The target was an ArpU family transcriptional regulator.

Target sequence: MQDLLVNIDGKATQDAVEDTLRQYRTYMLTTHEEMMPSITAKYTLEMPNYSNIKQSSVENAAVKMADFKQEYLRFLKWFNRGFCKLSKIERQIIFMAYLEVEPMYNYEIYTEMRMSESKYYRIRRRALYKLAIGLGIEVYEHEGVKE

Starting minibinder: DKEKDEMILTLHSRLISLLKLPMFSKKLRVERGAFTFDLMQEVIDAESDEDVDFDEVDERYDDFEKEIKEKAAEEKAEAEAAQ

Every structure and every effect on binding described here was computed, not measured.

## Round 1: Ala34Asp

Ala34, on the binder's second helix, made no steady contact with the target. The short version for Ala34Asp: likely much better binding, and the variant became the incumbent. The aspartate lay against target Lys88 and formed salt bridges with both Lys88 and Arg91, although binder Phe37 lost touch with target Leu99. The gain probably came from giving this basic patch a well-placed carboxylate.

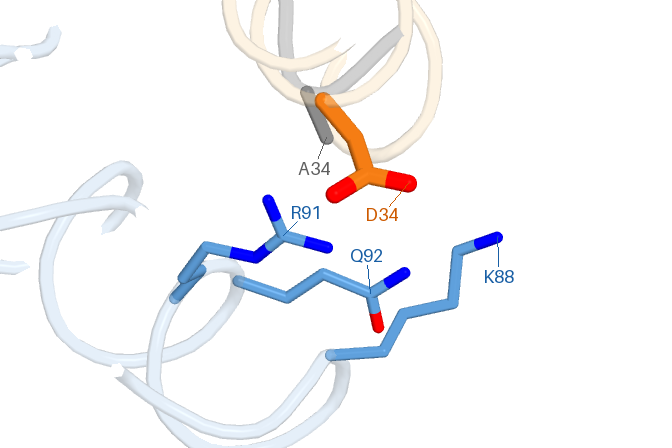
Ala34Asp, with the old side chain in gray, the new one in orange, and target Lys88, Arg91 and Gln92 in blue. The close-ups each come from a single predicted structure, whose polar contacts are dashed; a bond that most other predictions lack is treated as absent in the text.

## Round 2: Glu6Asn/Lys20Arg

On the binder's first helix, Glu6 formed a salt bridge with target Lys69, and Lys20 grazed target His32. The Glu6Asn/Lys20Arg variant was predicted to bind on par with the incumbent and was not kept. Asn6 hardly reached Lys69, Arg20 settled against His32, and binder Asp38 gained a salt bridge to target Lys88. Either these changes mattered little or they offset one another.

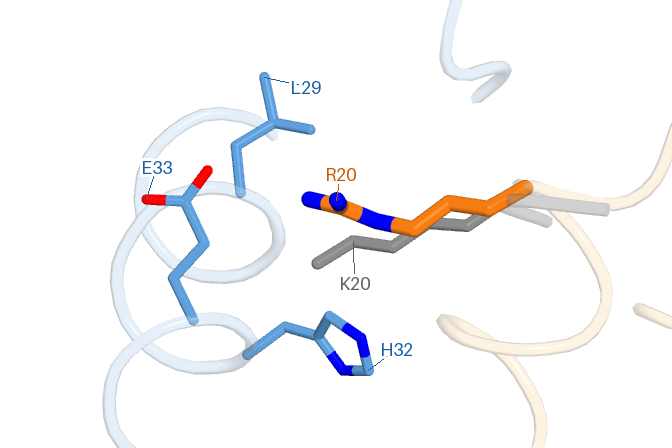
Lys20Arg beside target Leu29, His32 and Glu33.

## Round 3: Ile16Tyr

Binder Ile16, in helix 1, rested on target Met28 and His32. With Ile16Tyr, the binder was expected to bind far less tightly, so isoleucine stayed. The tyrosine contacted target Leu29 and His32, and the disturbance reached helix 2. Binder Asp34 traded its Arg91 salt bridge for a hydrogen bond to target Gln92, while binder Phe37 and Met40 lost their hold on target Asn80. The rigid ring was probably too bulky to let both helices seat properly.

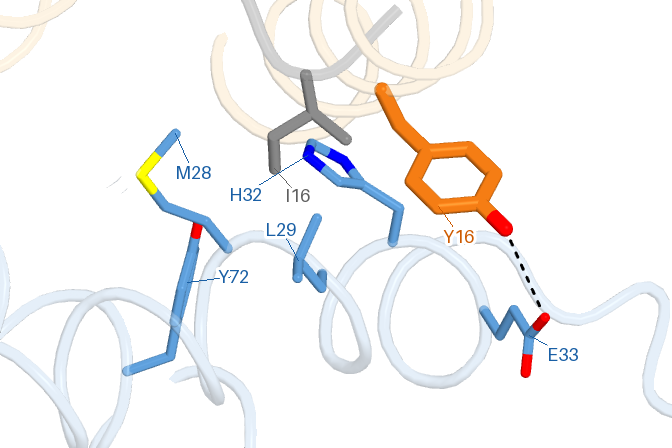
Ile16Tyr with target Met28, Leu29, His32 and Tyr72.

## Round 4: Asp38Arg

Binder Asp38, in helix 2, formed a salt bridge with target Arg91. The computed effect of Asp38Arg was favorable for binding, and it joined the incumbent. Arg38 lay against Arg91 despite their like charges. Binder Phe37 regained target Leu99, while binder Asp34 lost its bridge to target Lys88 and binder Leu9 left target Lys69. These contacts did not readily explain the gain. Possibly a second acid one turn from Asp34 had been a liability.

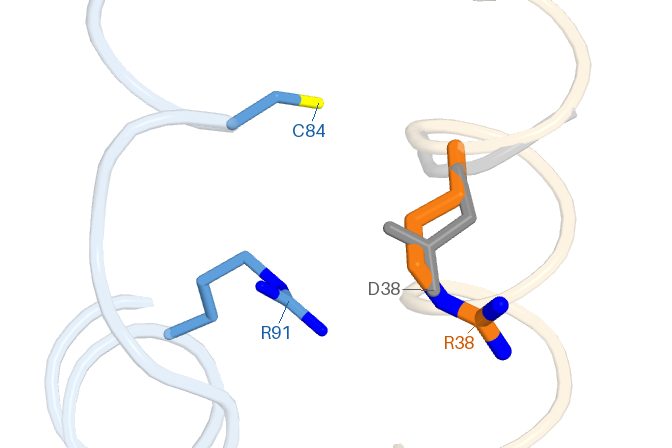
Asp38Arg near target Cys84 and Arg91.

## Round 5: Phe37Glu

From helix 2, binder Phe37 reached in among target Tyr24, Phe83, Phe95 and Leu99, with a backbone hydrogen bond to target Asn80. In short, Phe37Glu likely meant much worse binding, and it was dropped. The glutamate kept the backbone bond, touched Asn80 and Phe83, and hydrogen-bonded to Tyr24, but it reached neither Phe95 nor Leu99. Binder Val30 also lost Phe95. A new hydrogen bond presumably could not pay for the lost aromatic packing and a charge in a greasy pocket.

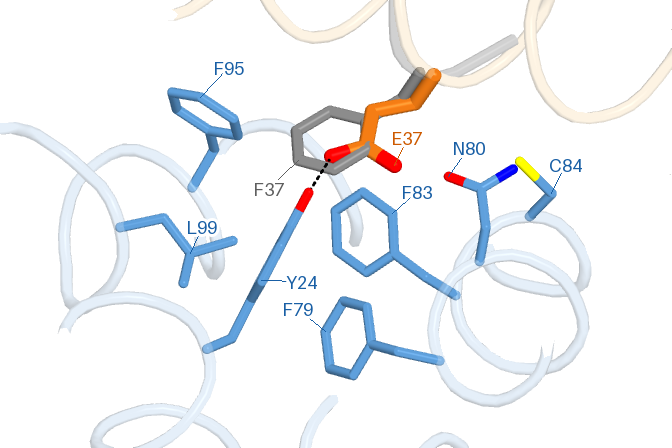
Phe37Glu among target Tyr24, Asn80, Phe83, Phe95 and Leu99.

## Round 6: Arg38Gln

Binder Arg38 sat against target Arg91, with their positive charges close together. The Arg38Gln variant was predicted to match the incumbent, which stayed as it was. Glutamine kept the Arg91 contact without the charge, and binder Leu9 recovered target Lys69. Since a neutral residue served equally well, the earlier gain here probably owed more to removing aspartate than to adding arginine.

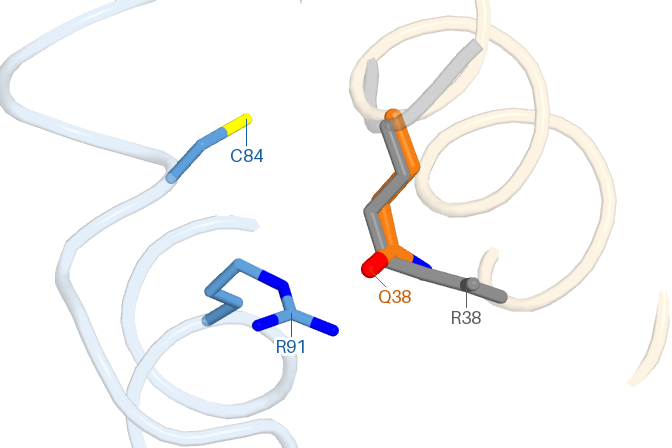
Arg38Gln near target Cys84 and Arg91.

## Round 7: Ile16Met

In the incumbent, Ile16 of helix 1 leaned on target Met28. With Ile16Met, the binder was expected to bind about as tightly, and the mutation was not kept. Methionine held Met28 and extended to target Thr30 and Thr31. Its flexible chain could probably adapt where tyrosine could not, but the extra reach brought no evident benefit.

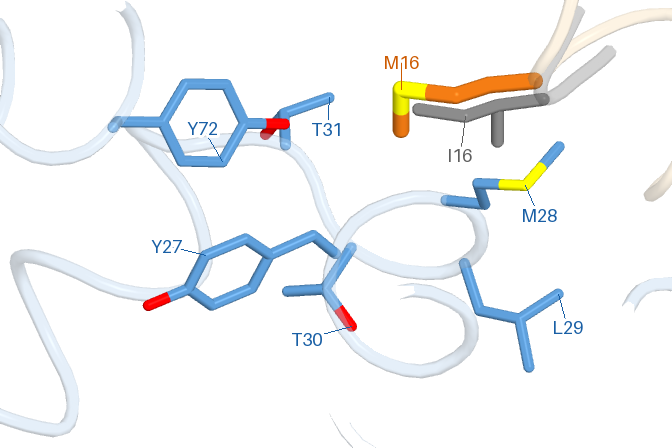
Ile16Met with target Met28, Thr30 and Thr31.

## Round 8: Asp5Leu/Leu9Asn

Near the start of helix 1, binder Asp5 touched target Leu73 and formed a salt bridge with Lys77, while binder Leu9 covered target Tyr72 and Leu73. The short version for Asp5Leu/Leu9Asn: likely much worse binding, so the incumbent stood. Both new residues touched Leu73, but the salt bridge and the Tyr72 contact disappeared, and binder Ile8 came off Leu73. The lost charge pair and the poorer hydrophobic cover were both plausible causes, and this round could not separate them.

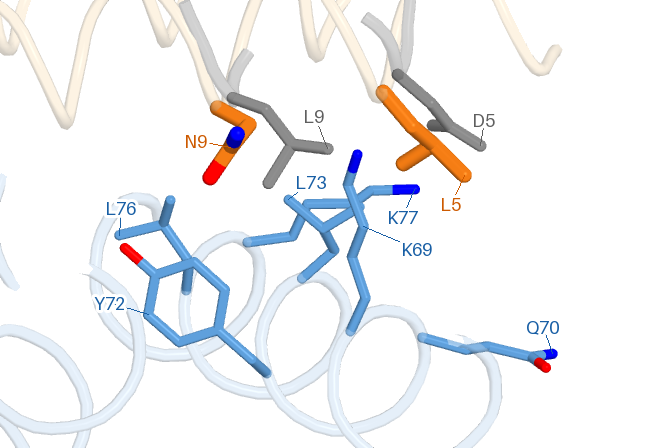
Asp5Leu/Leu9Asn facing target Lys69, Tyr72, Leu73 and Lys77.

## Round 9: Ile16Ala

Binder Ile16, still against target Met28, was cut back to alanine. The Ile16Ala variant was predicted to bind on par with the incumbent and was set aside. Alanine still touched Met28, and no other contacts changed. Position 16 thus appeared to need little side chain, accepting small or flexible residues but not the large aromatic one.

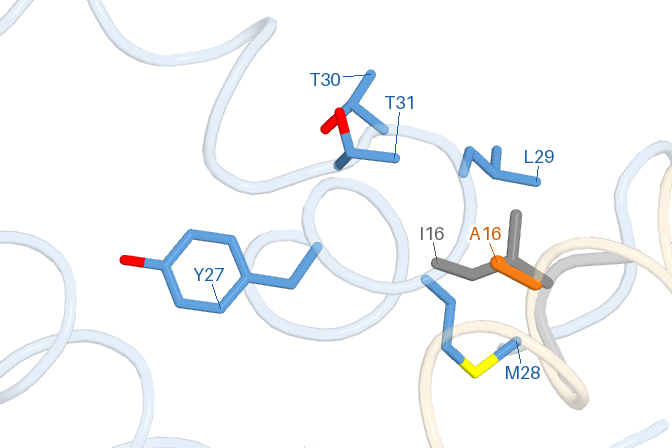
Ile16Ala beside target Tyr27, Met28 and Leu29.

## Round 10: His12Gln/Leu21Gln

Binder His12, in helix 1, contacted target Met28 and Leu76 and hydrogen-bonded to Tyr72. Leu21, in a binder loop, had no steady target partner. With His12Gln/Leu21Gln, the binder was expected to bind more tightly, and both mutations were carried forward.

Gln12 hydrogen-bonded to target Tyr24 and lay against His32 and Leu76, whereas Gln21 remained unengaged. Binder Leu9 and Ile44 also picked up target Lys69 and Arg81, respectively. A flexible amide may suit the nearby tyrosine hydroxyls, but neither mutation was tried alone, so the credit belonged to the pair.

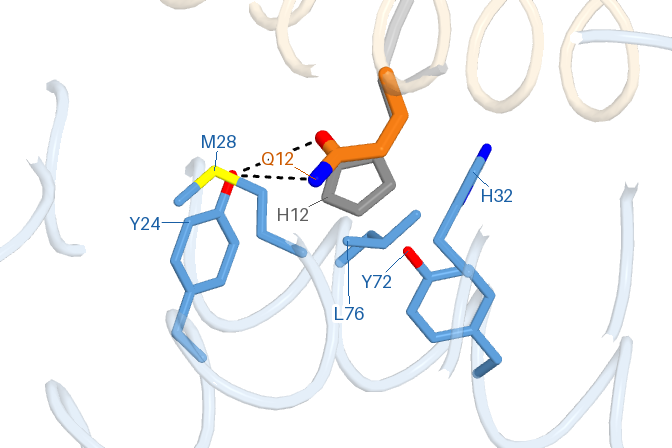
His12Gln with target Tyr24, His32, Tyr72 and Leu76, the old binder superposed on the new pose.

## Round 11: Leu15Phe

Binder Leu15, in helix 1, touched target Met28. The modelled effect of Leu15Phe was neutral for binding, and leucine stayed. The ring reached target Tyr24 and Phe95 as well as Met28, but binder Phe37 lost its own contact with Phe95. The two binder rings may simply have competed for the same surface.

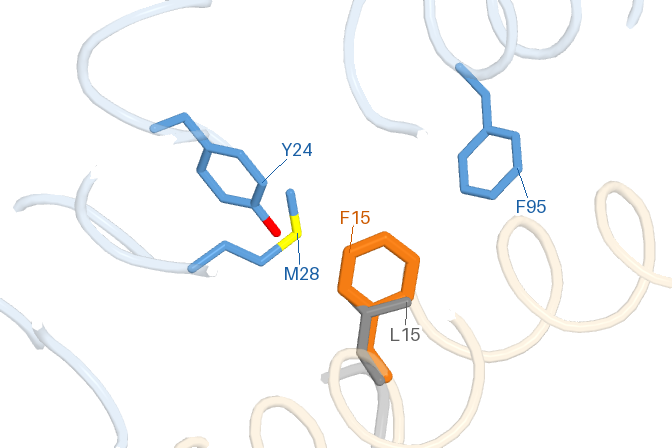
Leu15Phe among target Tyr24, Met28 and Phe95.

## Round 12: Val30Ala/Arg38Phe

On helix 2, binder Val30 nestled against target Gln92, Phe95 and Met96, and binder Arg38 lay against target Arg91. In short, Val30Ala/Arg38Phe likely meant much worse binding, and it was discarded.

Neither new residue held a steady contact, and the binder shifted on the target. Binder Arg29 and Asp34 lost their salt bridges to target Glu100 and Arg91, and binder Phe37 left target Tyr24. New contacts, including a bridge from binder Arg32 to Glu100, apparently did not compensate. Losing the valine could have loosened the helix, though Phe38 may also have contributed.

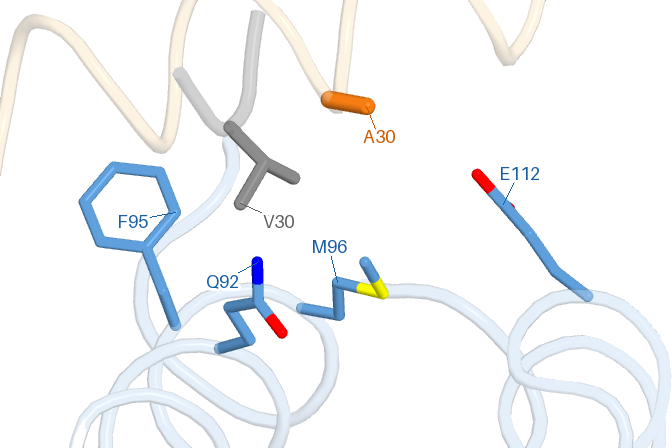
Val30Ala facing target Gln92, Phe95 and Met96.

## Round 13: Lys26Asp

Binder Lys26, early in helix 2, rested on target Met104. The Lys26Asp variant was predicted to bind much like the incumbent and was not adopted. Aspartate kept the Met104 contact while sitting near the like-charged target Glu112. That the reversal was tolerated suggested that charge mattered little here, perhaps because solvent screened it.

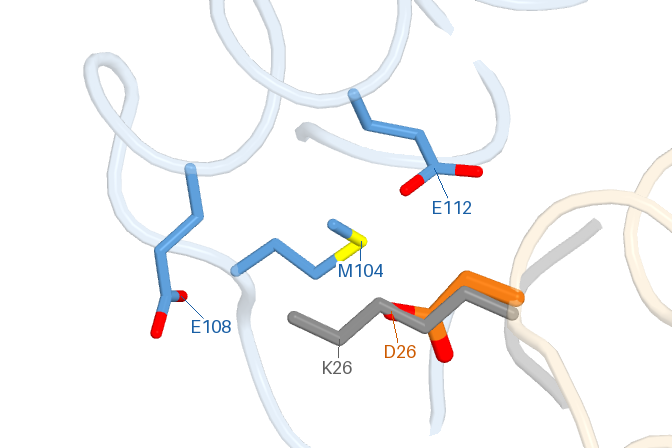
Lys26Asp near target Met104, Glu108 and Glu112.

## Round 14: Arg32Ile

Binder Arg32, in helix 2, had no lasting contact with the target. With Arg32Ile, the binder was expected to bind more tightly, and this became the incumbent. Isoleucine made no steady contact either. The only addition was that binder Arg29 now lay against target Glu100, which hardly explained the result. An indirect effect on the helix or its neighboring side chains was possible.

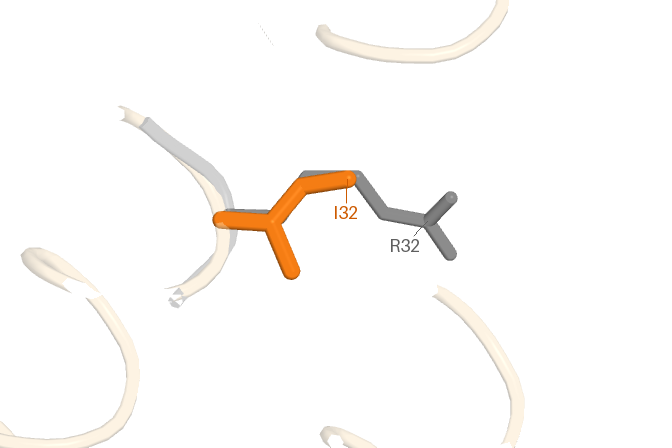
Arg32Ile, with no target residue near enough to be drawn.

## Round 15: Asp45Ser

Binder Asp45, farther along helix 2, also lacked a steady target partner. The computed effect of Asp45Ser was neutral for binding, so aspartate remained. Serine found no partner, and binder Gln41 lost its packing against target Arg81 at no apparent cost. Position 45 probably lay outside the working interface.

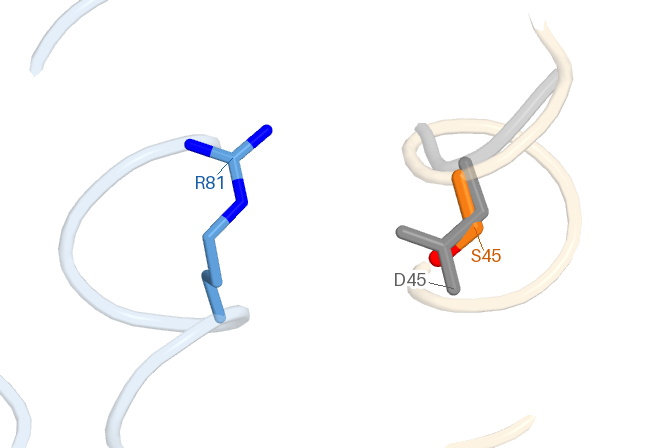
Asp45Ser near target Arg81.

## Round 16: Leu15Val

In this incumbent, Leu15 of helix 1 only brushed target Tyr24. The short version for Leu15Val: likely no change in binding, and it was not kept. Valine made no steady target contact. With both a larger and a smaller hydrophobic residue tolerated, position 15 seemed to contribute little.

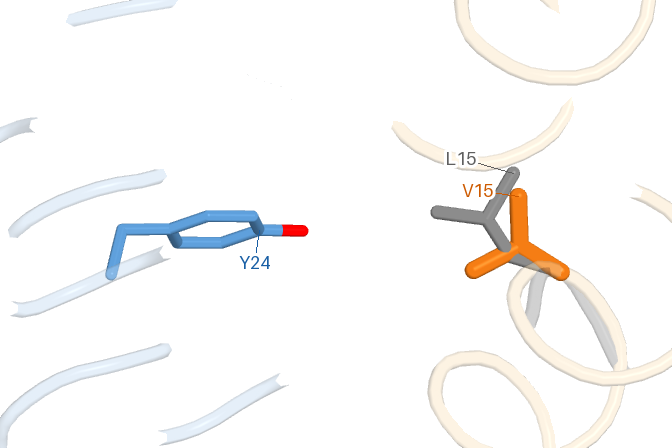
Leu15Val beside target Tyr24.

## The resulting design and what the target favors

The best design came from round 14 and carried His12Gln/Leu21Gln/Arg32Ile/Ala34Asp/Asp38Arg. It was predicted to bind far better than the starting design, with a confidently modelled interface.

Final sequence: DKEKDEMILTLQSRLISLLKQPMFSKKLRVEIGDFTFRLMQEVIDAESDEDVDFDEVDERYDDFEKEIKEKAAEEKAEAEAAQ

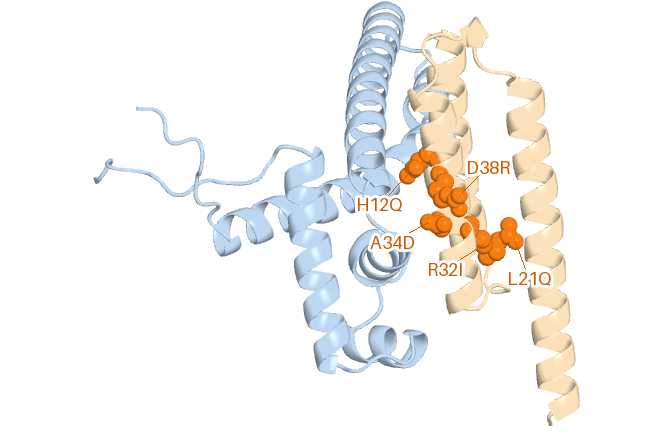
The final complex, with the target in pale blue, the binder in pale orange, and side chains that differ from the start as orange spheres.

On binder helix 2, the predictions favored an aromatic Phe37 in the pocket of target Tyr24, Phe83, Phe95 and Leu99, and an acid at position 34 facing target Arg91. Around these, the best model placed binder Val30 against target Phe95 and Met96, paired binder Arg29 with target Glu100, and hydrogen-bonded binder Gln41 to target Asn80 and the Arg81 backbone, though none was tested alone. Position 38 did better with arginine than with aspartate, and glutamine matched arginine. Isoleucine was preferred to arginine at position 32, for unclear reasons.

On helix 1, the predictions favored keeping Asp5 and Leu9 together, an acid for target Lys77 and a hydrophobic residue for target Tyr72 and Leu73. They also favored the pair of glutamines at binder positions 12 and 21, with Gln12 hydrogen-bonding to target Tyr24 and Tyr72 in the final model. Binder positions 15, 26 and 45 tolerated the replacements tried, and extra contacts at 15 or 16 brought no predicted gain.

The predictions argued most strongly against an acid at binder position 37, a bulky ring at 16, and the paired changes that stripped away Asp5 with Leu9, or Val30 with Arg38.